Engineer: A helix phenylalanine, flanked by leucines and an arginine, marks this site on the lasso peptide biosynthesis PqqD family chaperone from Clostridium butyricum. The binder is a nanobody, numbered sequentially.

Target: MNNKKTKINLTLDCEVIRNLEIDDTNIDGETVMMDIENGEYYALNEVGTRVWELTKEKITINNIISILLNEYDVNADQCRESILNFIERLYYDDLIKIA

Starting nanobody: QVQLQESGGGLVQAGGSLRLSCAASERTFSDYIMGWFRQGPGKEREFAAAIGDLGSIKYYADSVKGRFTISRDNDKNTVYLQMNSLKPDDTAVYYCAASSNFIISEGGRESDFDYWGQGTQVTVSS

Predicted complex (target, then binder):
Amino acid sequence: MNNKKTKINLTLDCEVIRNLEIDDTNIDGETVMMDIENGEYYALNEVGTRVWELTKEKITINNIISILLNEYDVNADQCRESILNFIERLYYDDLIKIA
Amino acid sequence: QVQLQESGGGLVQAGGSLRLSCAASERTFSDYIMGWFRQGPGKEREFAAAIGDLGSIKYYADSVKGRFTISRDNDKNTVYLQMNSLKPDDTAVYYCAASSNFIISEGGRESDFDYWGQGTQVTVSS
Repeated sequence: MNNKKTKINLTLDCEVIRNLEIDDTNIDGETVMMDIENGEYYALNEVGTRVWELTKEKITINNIISILLNEYDVNADQCRESILNFIERLYYDDLIKIA
Repeated sequence: QVQLQESGGGLVQAGGSLRLSCAASERTFSDYIMGWFRQGPGKEREFAAAIGDLGSIKYYADSVKGRFTISRDNDKNTVYLQMNSLKPDDTAVYYCAASSNFIISEGGRESDFDYWGQGTQVTVSS
């Protein structure tokens, strides 16, 4: 657990935006993110990449979920759980900001 | 719930090769990011390699770079670890792992992986 961040309670109405200081690139269809300050590299799968694209501008978690439900064949409860967990994961590594 | 099943372990002489396979029982939201970890005798489990969902991004621990190659066949829901130039220090139980969090770190954090196989023993003799 990264104890640099306070624990957060994410709700569907929370607005998020990706940390614009994180560089990214595409390697043969896959997204790699680089946190130069901390020397950390990350790879995203297809869903993670789509969320990263959607958070280029401020957006609510609920809108992210709505978009993904239209783009993927996935159960709504499963999508909600997965996206909340993913946003929380991004937050603790300072890859996303709660606006 | 994905289940992971490793195969291909065994006994091999130093300098030899083995190929491990890991079959995943299902795919849900999208293809999983997959990895291999290993635990040698009396040691903590450590990262060996990881591969992105399309097979383009590959991360390796320094101890295996140039000798191990991770790959995948998404039509079979299977990931592979080709291990060449094996050394006695490579002796370990090798675990396949899958991430449900859409993301992995280059260093291969164990906490990024939610699903784990039972492991397959690799023993490298002199």

Analyst: Every structure and binding outcome here comes from a model, and none is measured. Each round is compared with the baseline, the best design so far.

Engineer: I need a binder at least as good as the baseline. Does F29I with S105T clear that bar?

Analyst: No, it is predicted to fall short. In CDR1, F29 rests against target V47, Y72, V74, C79 and S82, whereas the smaller isoleucine finds no lasting contact. In CDR3, T105 keeps serine's contacts with target Y42 and R89. The vacated hydrophobic patch is the likelier cause, though neither replacement is tested alone.

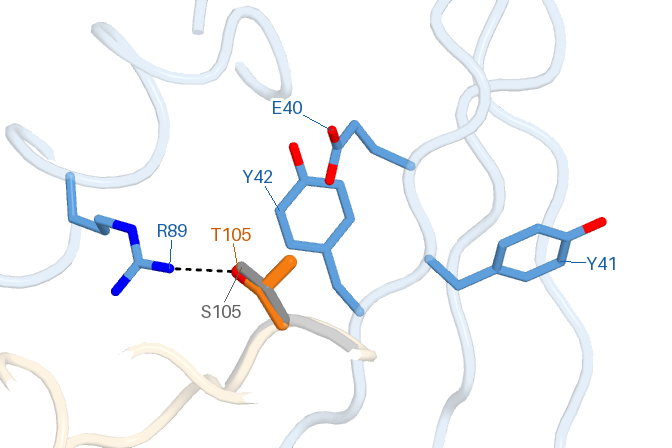
S105T near target E40, Y41, Y42 and R89, with the old side chain gray, the new one orange and target residues blue. The close-ups each come from a single predicted structure, whose polar contacts are dashed; the text follows the consensus of the predictions, so the two can differ.

Engineer: Briefly, Y59L with F102T and binding?

Analyst: Predicted to impair it severely. Y59 in CDR2 lies against target A43, while F102 in CDR3 sits among target N45, V47, G48, S82 and F86. With both rings gone, the binder has no reliable placement, so the new contacts are unknown. Lost hydrophobic bulk is a plausible reason.

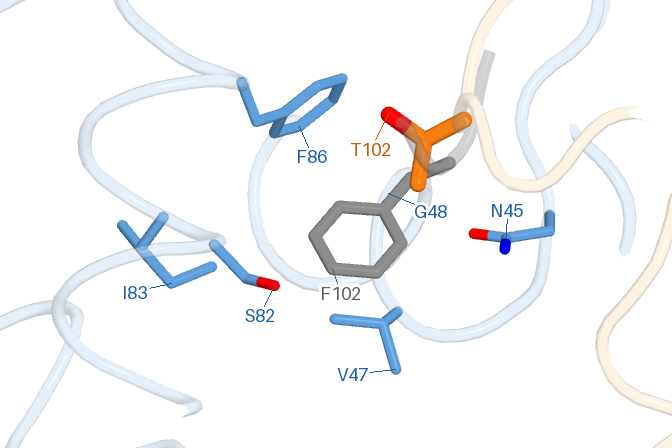
F102T with target N45, V47, G48, S82, I83 and F86.

Engineer: Do D53S and Y59I reduce affinity for the target?

Analyst: Yes, predicted affinity drops sharply. Serine at CDR2 position 53 replaces an unfavorable charge pairing with hydrogen bonds to target E30, but gives up aspartate's bond to the backbone of target E46. I59 loses hold of target A43. Those losses apparently outweigh the charge relief.

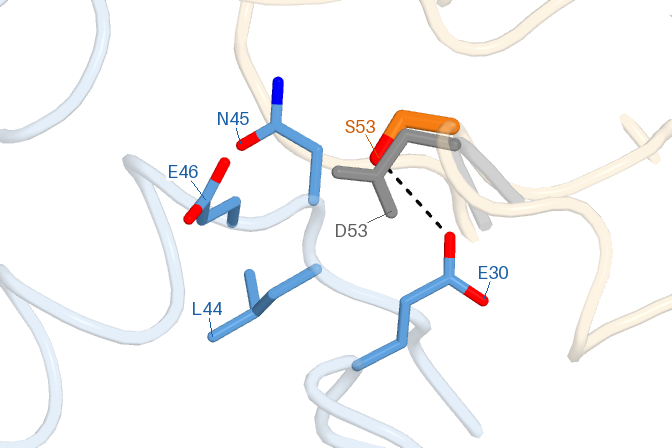
D53S with target E30, L44, N45 and E46.

Engineer: What is the net effect of G52S with S105P?

Analyst: A net loss in predicted binding. S52 in CDR2 hydrogen-bonds to target E30, which glycine only grazes, but binder G55 loses its backbone bond to that residue. Proline has no hydroxyl and constrains the backbone, and P105 loses serine's contacts with target Y42 and R89.

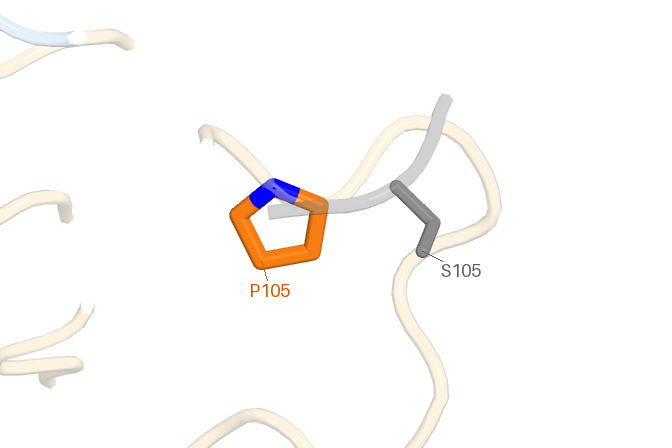
S105P, with the old binder laid onto the new pose and no target residue close enough to draw.

Engineer: Is D53G with F102L at least as good as the baseline?

Analyst: No, it is predicted to fall far short. G53 makes a backbone bond to target E30, but loses aspartate's contacts with target N45 and E46. L102 keeps most of phenylalanine's contacts but no longer reaches target S82. Both changes remove material around target N45, which may loosen the center of the interface.

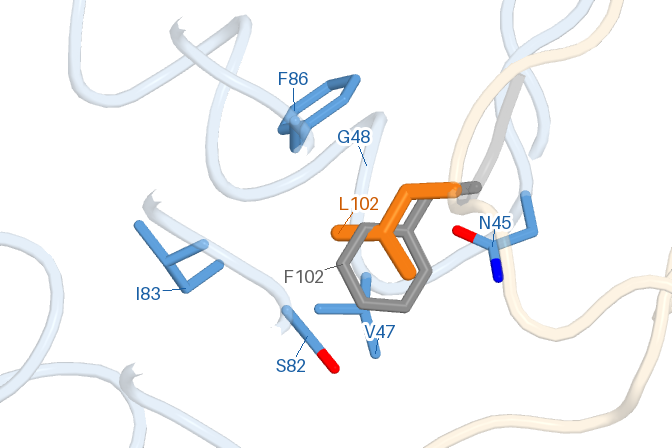
F102L with target N45, V47, G48, S82, I83 and F86.

Engineer: How do S30T and D112H affect binding?

Analyst: They impair it, by prediction. T30 trades serine's hydrogen bond to target N45 for one to target E46 and adds packing. In CDR3, H112 meets target Y42, R89 and D93, but sacrifices aspartate's salt bridge to target R89. Binder I103 also parts from that arginine. The extra contacts seem not to compensate.

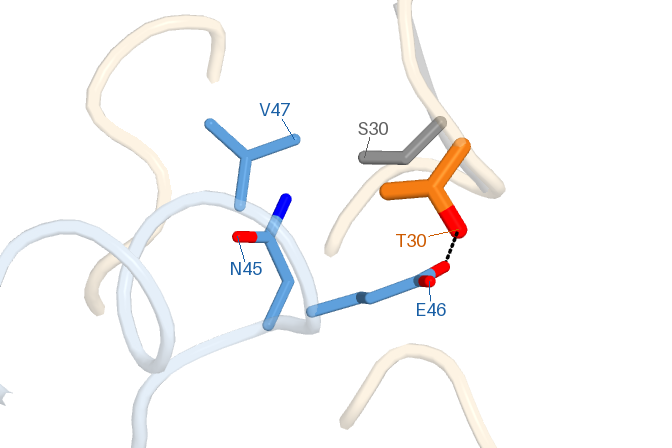
S30T with target N45, E46 and V47.

Engineer: Does T28P with G52D lower affinity?

Analyst: Yes, computed affinity decreases. T28 in CDR1 only brushes target Q78, and proline makes no stable contact. D52 puts a negative charge beside target E30, and binder L54 loses its backbone bond there. Repulsion may contribute, but the earlier serine also accompanies a lost backbone bond, suggesting that position 52 has little room.

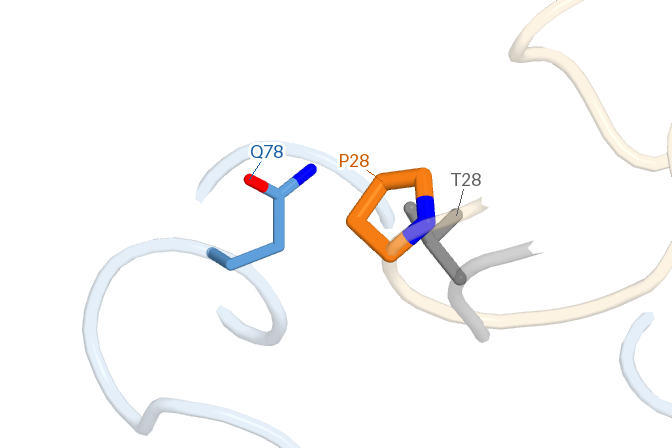
T28P with target Q78.

Engineer: What is the net effect of Y59F and G107R?

Analyst: A net gain in predicted binding, and both enter the baseline. Without the hydroxyl, F59 extends its packing from target A43 to Y41 and Y42. In CDR3, G107 has no steady partner, whereas arginine forms a salt bridge with target E40 and bonds to the backbone of target N38. A positive charge suits this acidic spot, though either replacement could drive the gain. It comes despite binder F29 slipping off target V47, Y72 and V74.

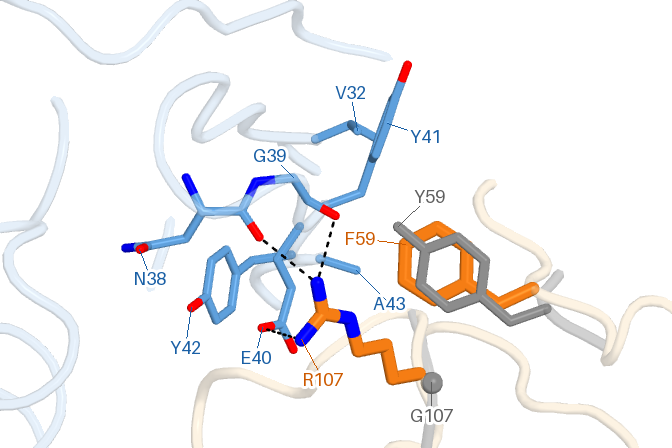
Y59F and G107R with target N38, E40, Y41, Y42 and A43.

Engineer: Does S56R with F102W hold up against that baseline?

Analyst: Yes, it is predicted to roughly match it, so the baseline stays. R56 in CDR2 gains a salt bridge to target D28, but loses serine's packing on target I27 and side-chain bond to target E30. W102 retains phenylalanine's contacts and also reaches target L68 and I83. The pocket seems to accept a larger ring, with no evident benefit in this pair.

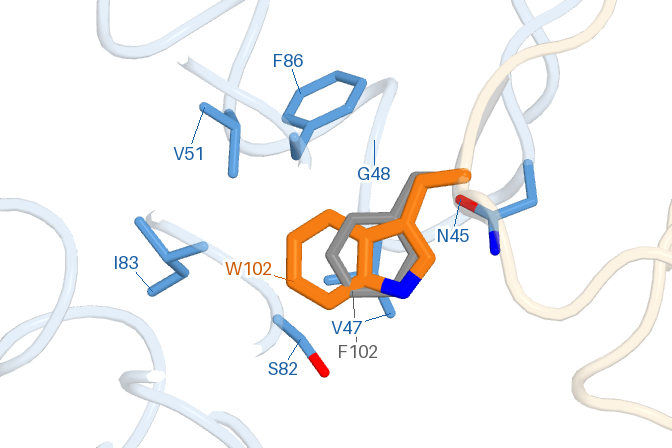
F102W with target N45, V47, G48, V51, S82, I83 and F86.

Engineer: Briefly, I103D with D112E?

Analyst: No appreciable effect on predicted binding, and neither is kept. I103 in CDR3 nestles among target Y42, L44, F86 and R89. Aspartate still touches target L44 and F86 and forms a salt bridge with R89, just as E112 loses that bridge. Binder R109 also loses its bridge to target D93. The new charge pairing may offset these losses.

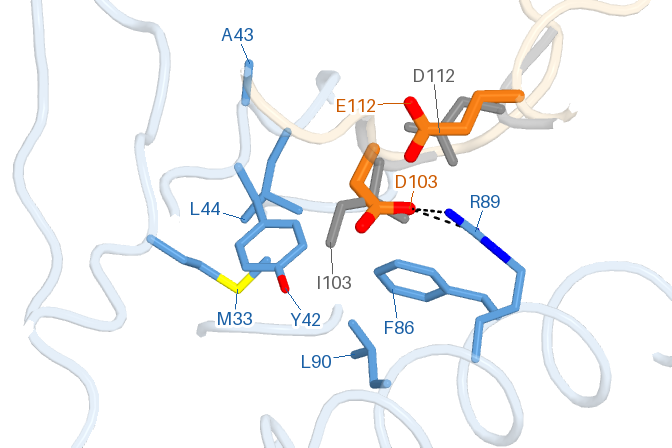
I103D and D112E with target Y42, L44, F86 and R89.

Engineer: Do D31H and S56A reduce affinity?

Analyst: No, predicted affinity increases, and both are carried forward. In CDR1, H31 only skims target N45, as aspartate does. A56 gives up the side-chain bond to target E30 but keeps the backbone bond and packs against target I27 and E30. Binder F29 regains target V47, Y72 and V74. Removing a negative charge near an acidic surface may help, although the direct contacts explain little.

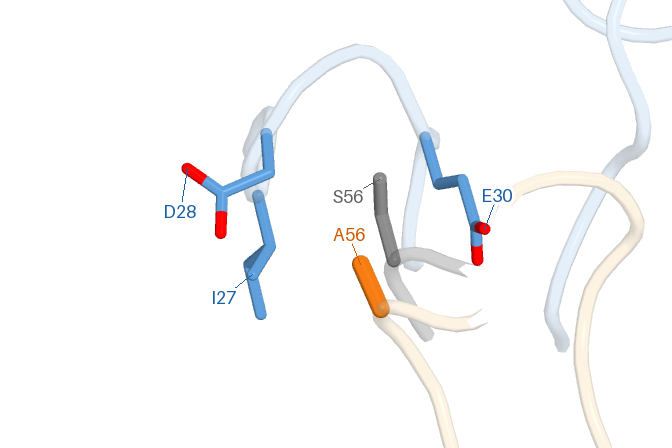
S56A with target I27, D28 and E30.

Engineer: What do T28N and S105H do on balance?

Analyst: They give a net loss in modelled binding. N28 drops the contact that threonine now makes with target Q78, and neighboring binder F29 leaves target V47, Y72 and V74. H105 preserves serine's current contacts, a hydrogen bond to target E40 and packing on target Y42. The visible losses therefore point toward CDR1.

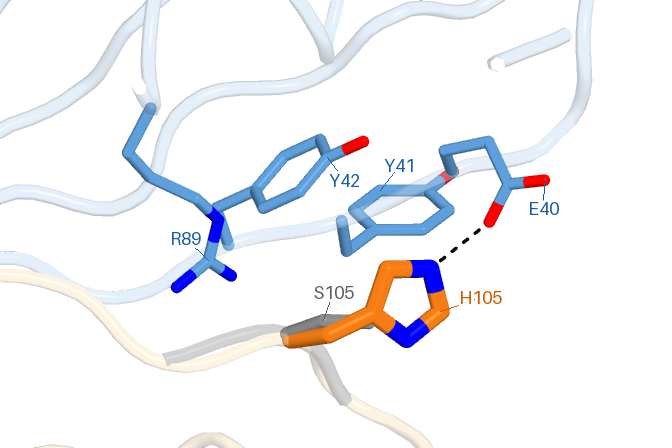
S105H with target E40, Y41, Y42 and R89.

Engineer: Can I103W with I104H match the baseline?

Analyst: No, its predicted binding is far weaker. W103 keeps isoleucine's partners and adds target L90 and D93. H104 retains the backbone pairing with target A43 and also presses against it. Further along CDR3, however, S105 loses its bond to target E40 and R107 its bond to target N38. The added bulk may displace the loop.

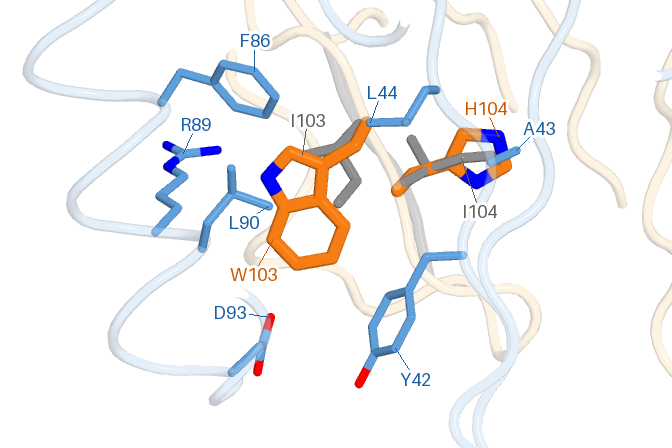
I103W and I104H with target Y42, A43, L44, F86, R89, L90 and D93.

Engineer: And binding with S30R and I103K?

Analyst: Heavily impaired, in the prediction. R30 turns simple contact with target E46 into a salt bridge. K103 pairs with target D93 but abandons target F86 and R89, while binder R109 loses its own bridge to that aspartate. Unlike aspartate at 103, lysine shares the charge of target R89, which may explain the contrast.

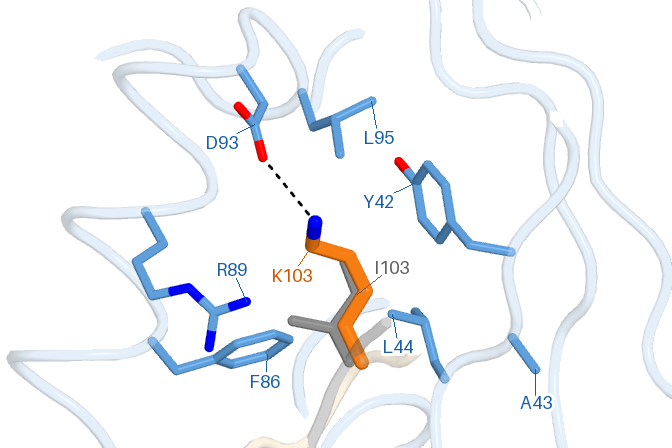
I103K with target Y42, L44, F86, R89 and D93.

Engineer: Does F29E with G55A weaken binding?

Analyst: Yes, it is expected to. E29 loses all of phenylalanine's packing on target V47, Y72, V74 and C79, a largely nonpolar patch ill suited to a carboxylate. A55 in CDR2 keeps glycine's backbone bond to target E30. As with isoleucine at 29, the missing ring is the likelier cause.

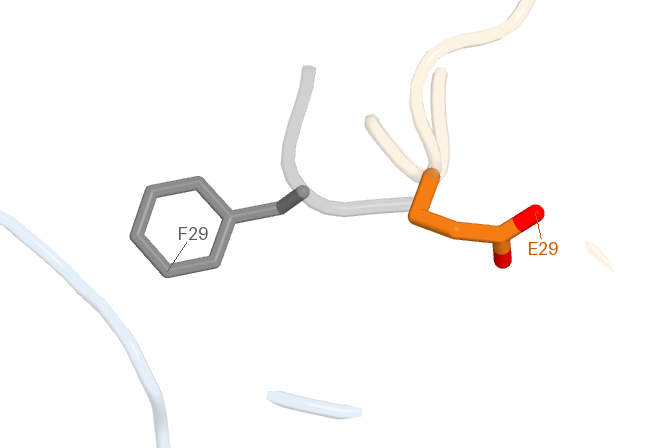
F29E, with the old binder laid onto the new pose and no target residue near enough to show.

Engineer: What is the net result of F102L with S105N?

Analyst: A net loss in predicted binding. L102 again fails to reach target S82. N105 keeps serine's contacts with target E40 and Y42, but binder R107 loses its bond to target N38 and its packing on target E40. An underfilled pocket and a shifted loop could both contribute.

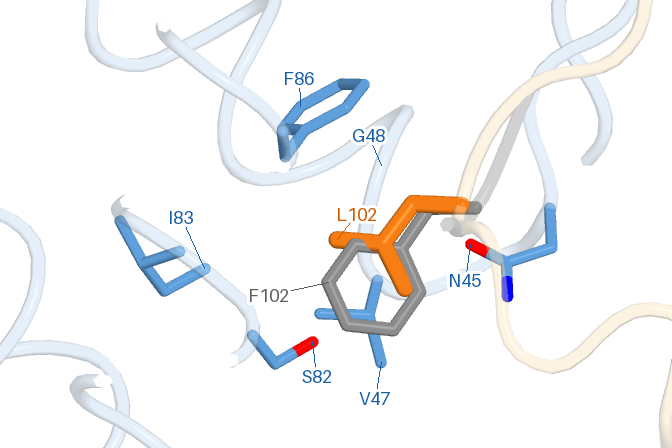
F102L with target N45, V47, G48, S82, I83 and F86.

Engineer: Does G55P with A56I meet the baseline?

Analyst: No, the prediction puts it far below. Both original residues bond to target E30 through their backbones. P55 and I56 still touch it, but neither keeps that bond, and proline has no amide hydrogen to donate. Binder D53 also loses target N45 and E46, suggesting a distorted CDR2 turn.

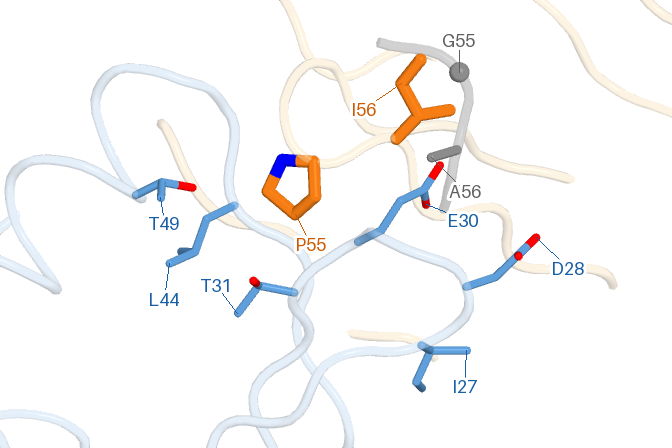
G55P and A56I with target I27, D28, E30 and T31.

Engineer: In short, L54H with I57Y?

Analyst: A large impairment is predicted. In CDR2, H54 keeps the backbone bond to target E30, but trades leucine's packing on target G29 and E30 for contact with E46. Y57 loses isoleucine's backbone bond to target E30 and its contact with target V32. These more polar rings probably fit less well than the aliphatic side chains.

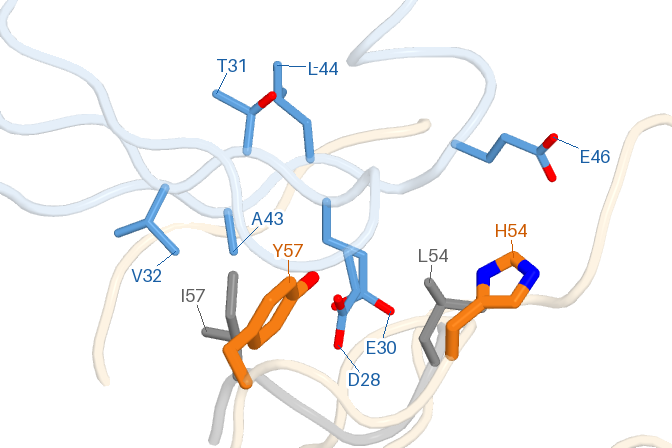
L54H and I57Y with target E30, V32, A43 and E46.

Engineer: Do I104V and E106Q cost affinity?

Analyst: No, predicted affinity rises, and both join the baseline. V104 keeps the backbone pairing with target A43. Q106, also in CDR3, retains glutamate's contacts with target Y41, adds hydrogen bonds to the backbones of target G39 and Y41, and packs on target E40. An amide can donate hydrogen bonds and carries no charge to repel that glutamate, so it plausibly helps, though valine's share is unresolved.

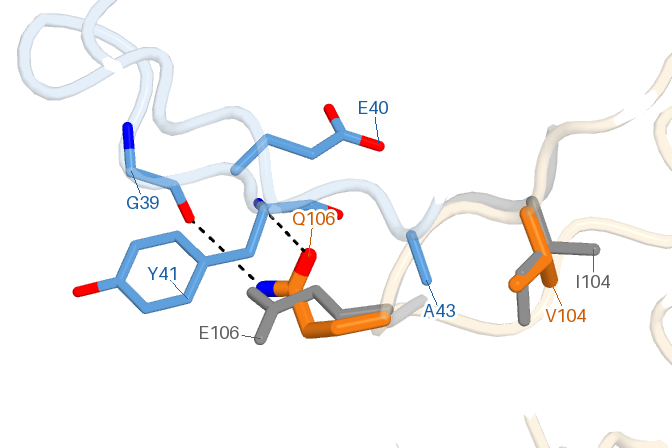
I104V and E106Q with target G39, E40, Y41 and A43.

Engineer: Which design is best overall?

Analyst: This one, carrying D31H, S56A, Y59F, I104V, E106Q and G107R. It is predicted to bind far better than the start, with a confidently modelled interface.

Final nanobody: QVQLQESGGGLVQAGGSLRLSCAASERTFSHYIMGWFRQGPGKEREFAAAIGDLGAIKFYADSVKGRFTISRDNDKNTVYLQMNSLKPDDTAVYYCAASSNFIVSQRGRESDFDYWGQGTQVTVSS

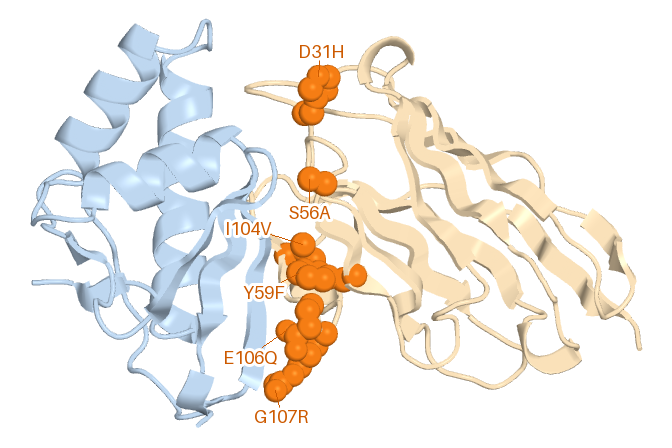
The whole final complex, with the target pale blue, the binder pale orange and side chains that differ from the start as orange spheres.

Engineer: What does this target want from a binder?

Analyst: The predictions favor aromatic rings at binder 29, against target V47 and Y72, at 59, against target Y42 and A43, and at 102, beside target F86. CDR3 pairs its backbone with target Y41, A43 and N45, and does best with compact hydrophobic residues at 103 and 104, serine at 105, a neutral amide at 106 and arginine at 107 facing target E40. Target R89 appears to want an acidic partner, here binder D112. CDR2 holds target E30 through backbone bonds, favoring glycine at 52 and 55, aspartate at 53, aliphatic residues at 54 and 57, and alanine at 56.

Because replacements come in pairs, these preferences are inferences. They argue against removing the aromatic rings, putting proline in the contact loops, crowding 103 and 104, or placing lysine beside target R89. Extra contacts often fail to raise predicted affinity when existing ones are displaced.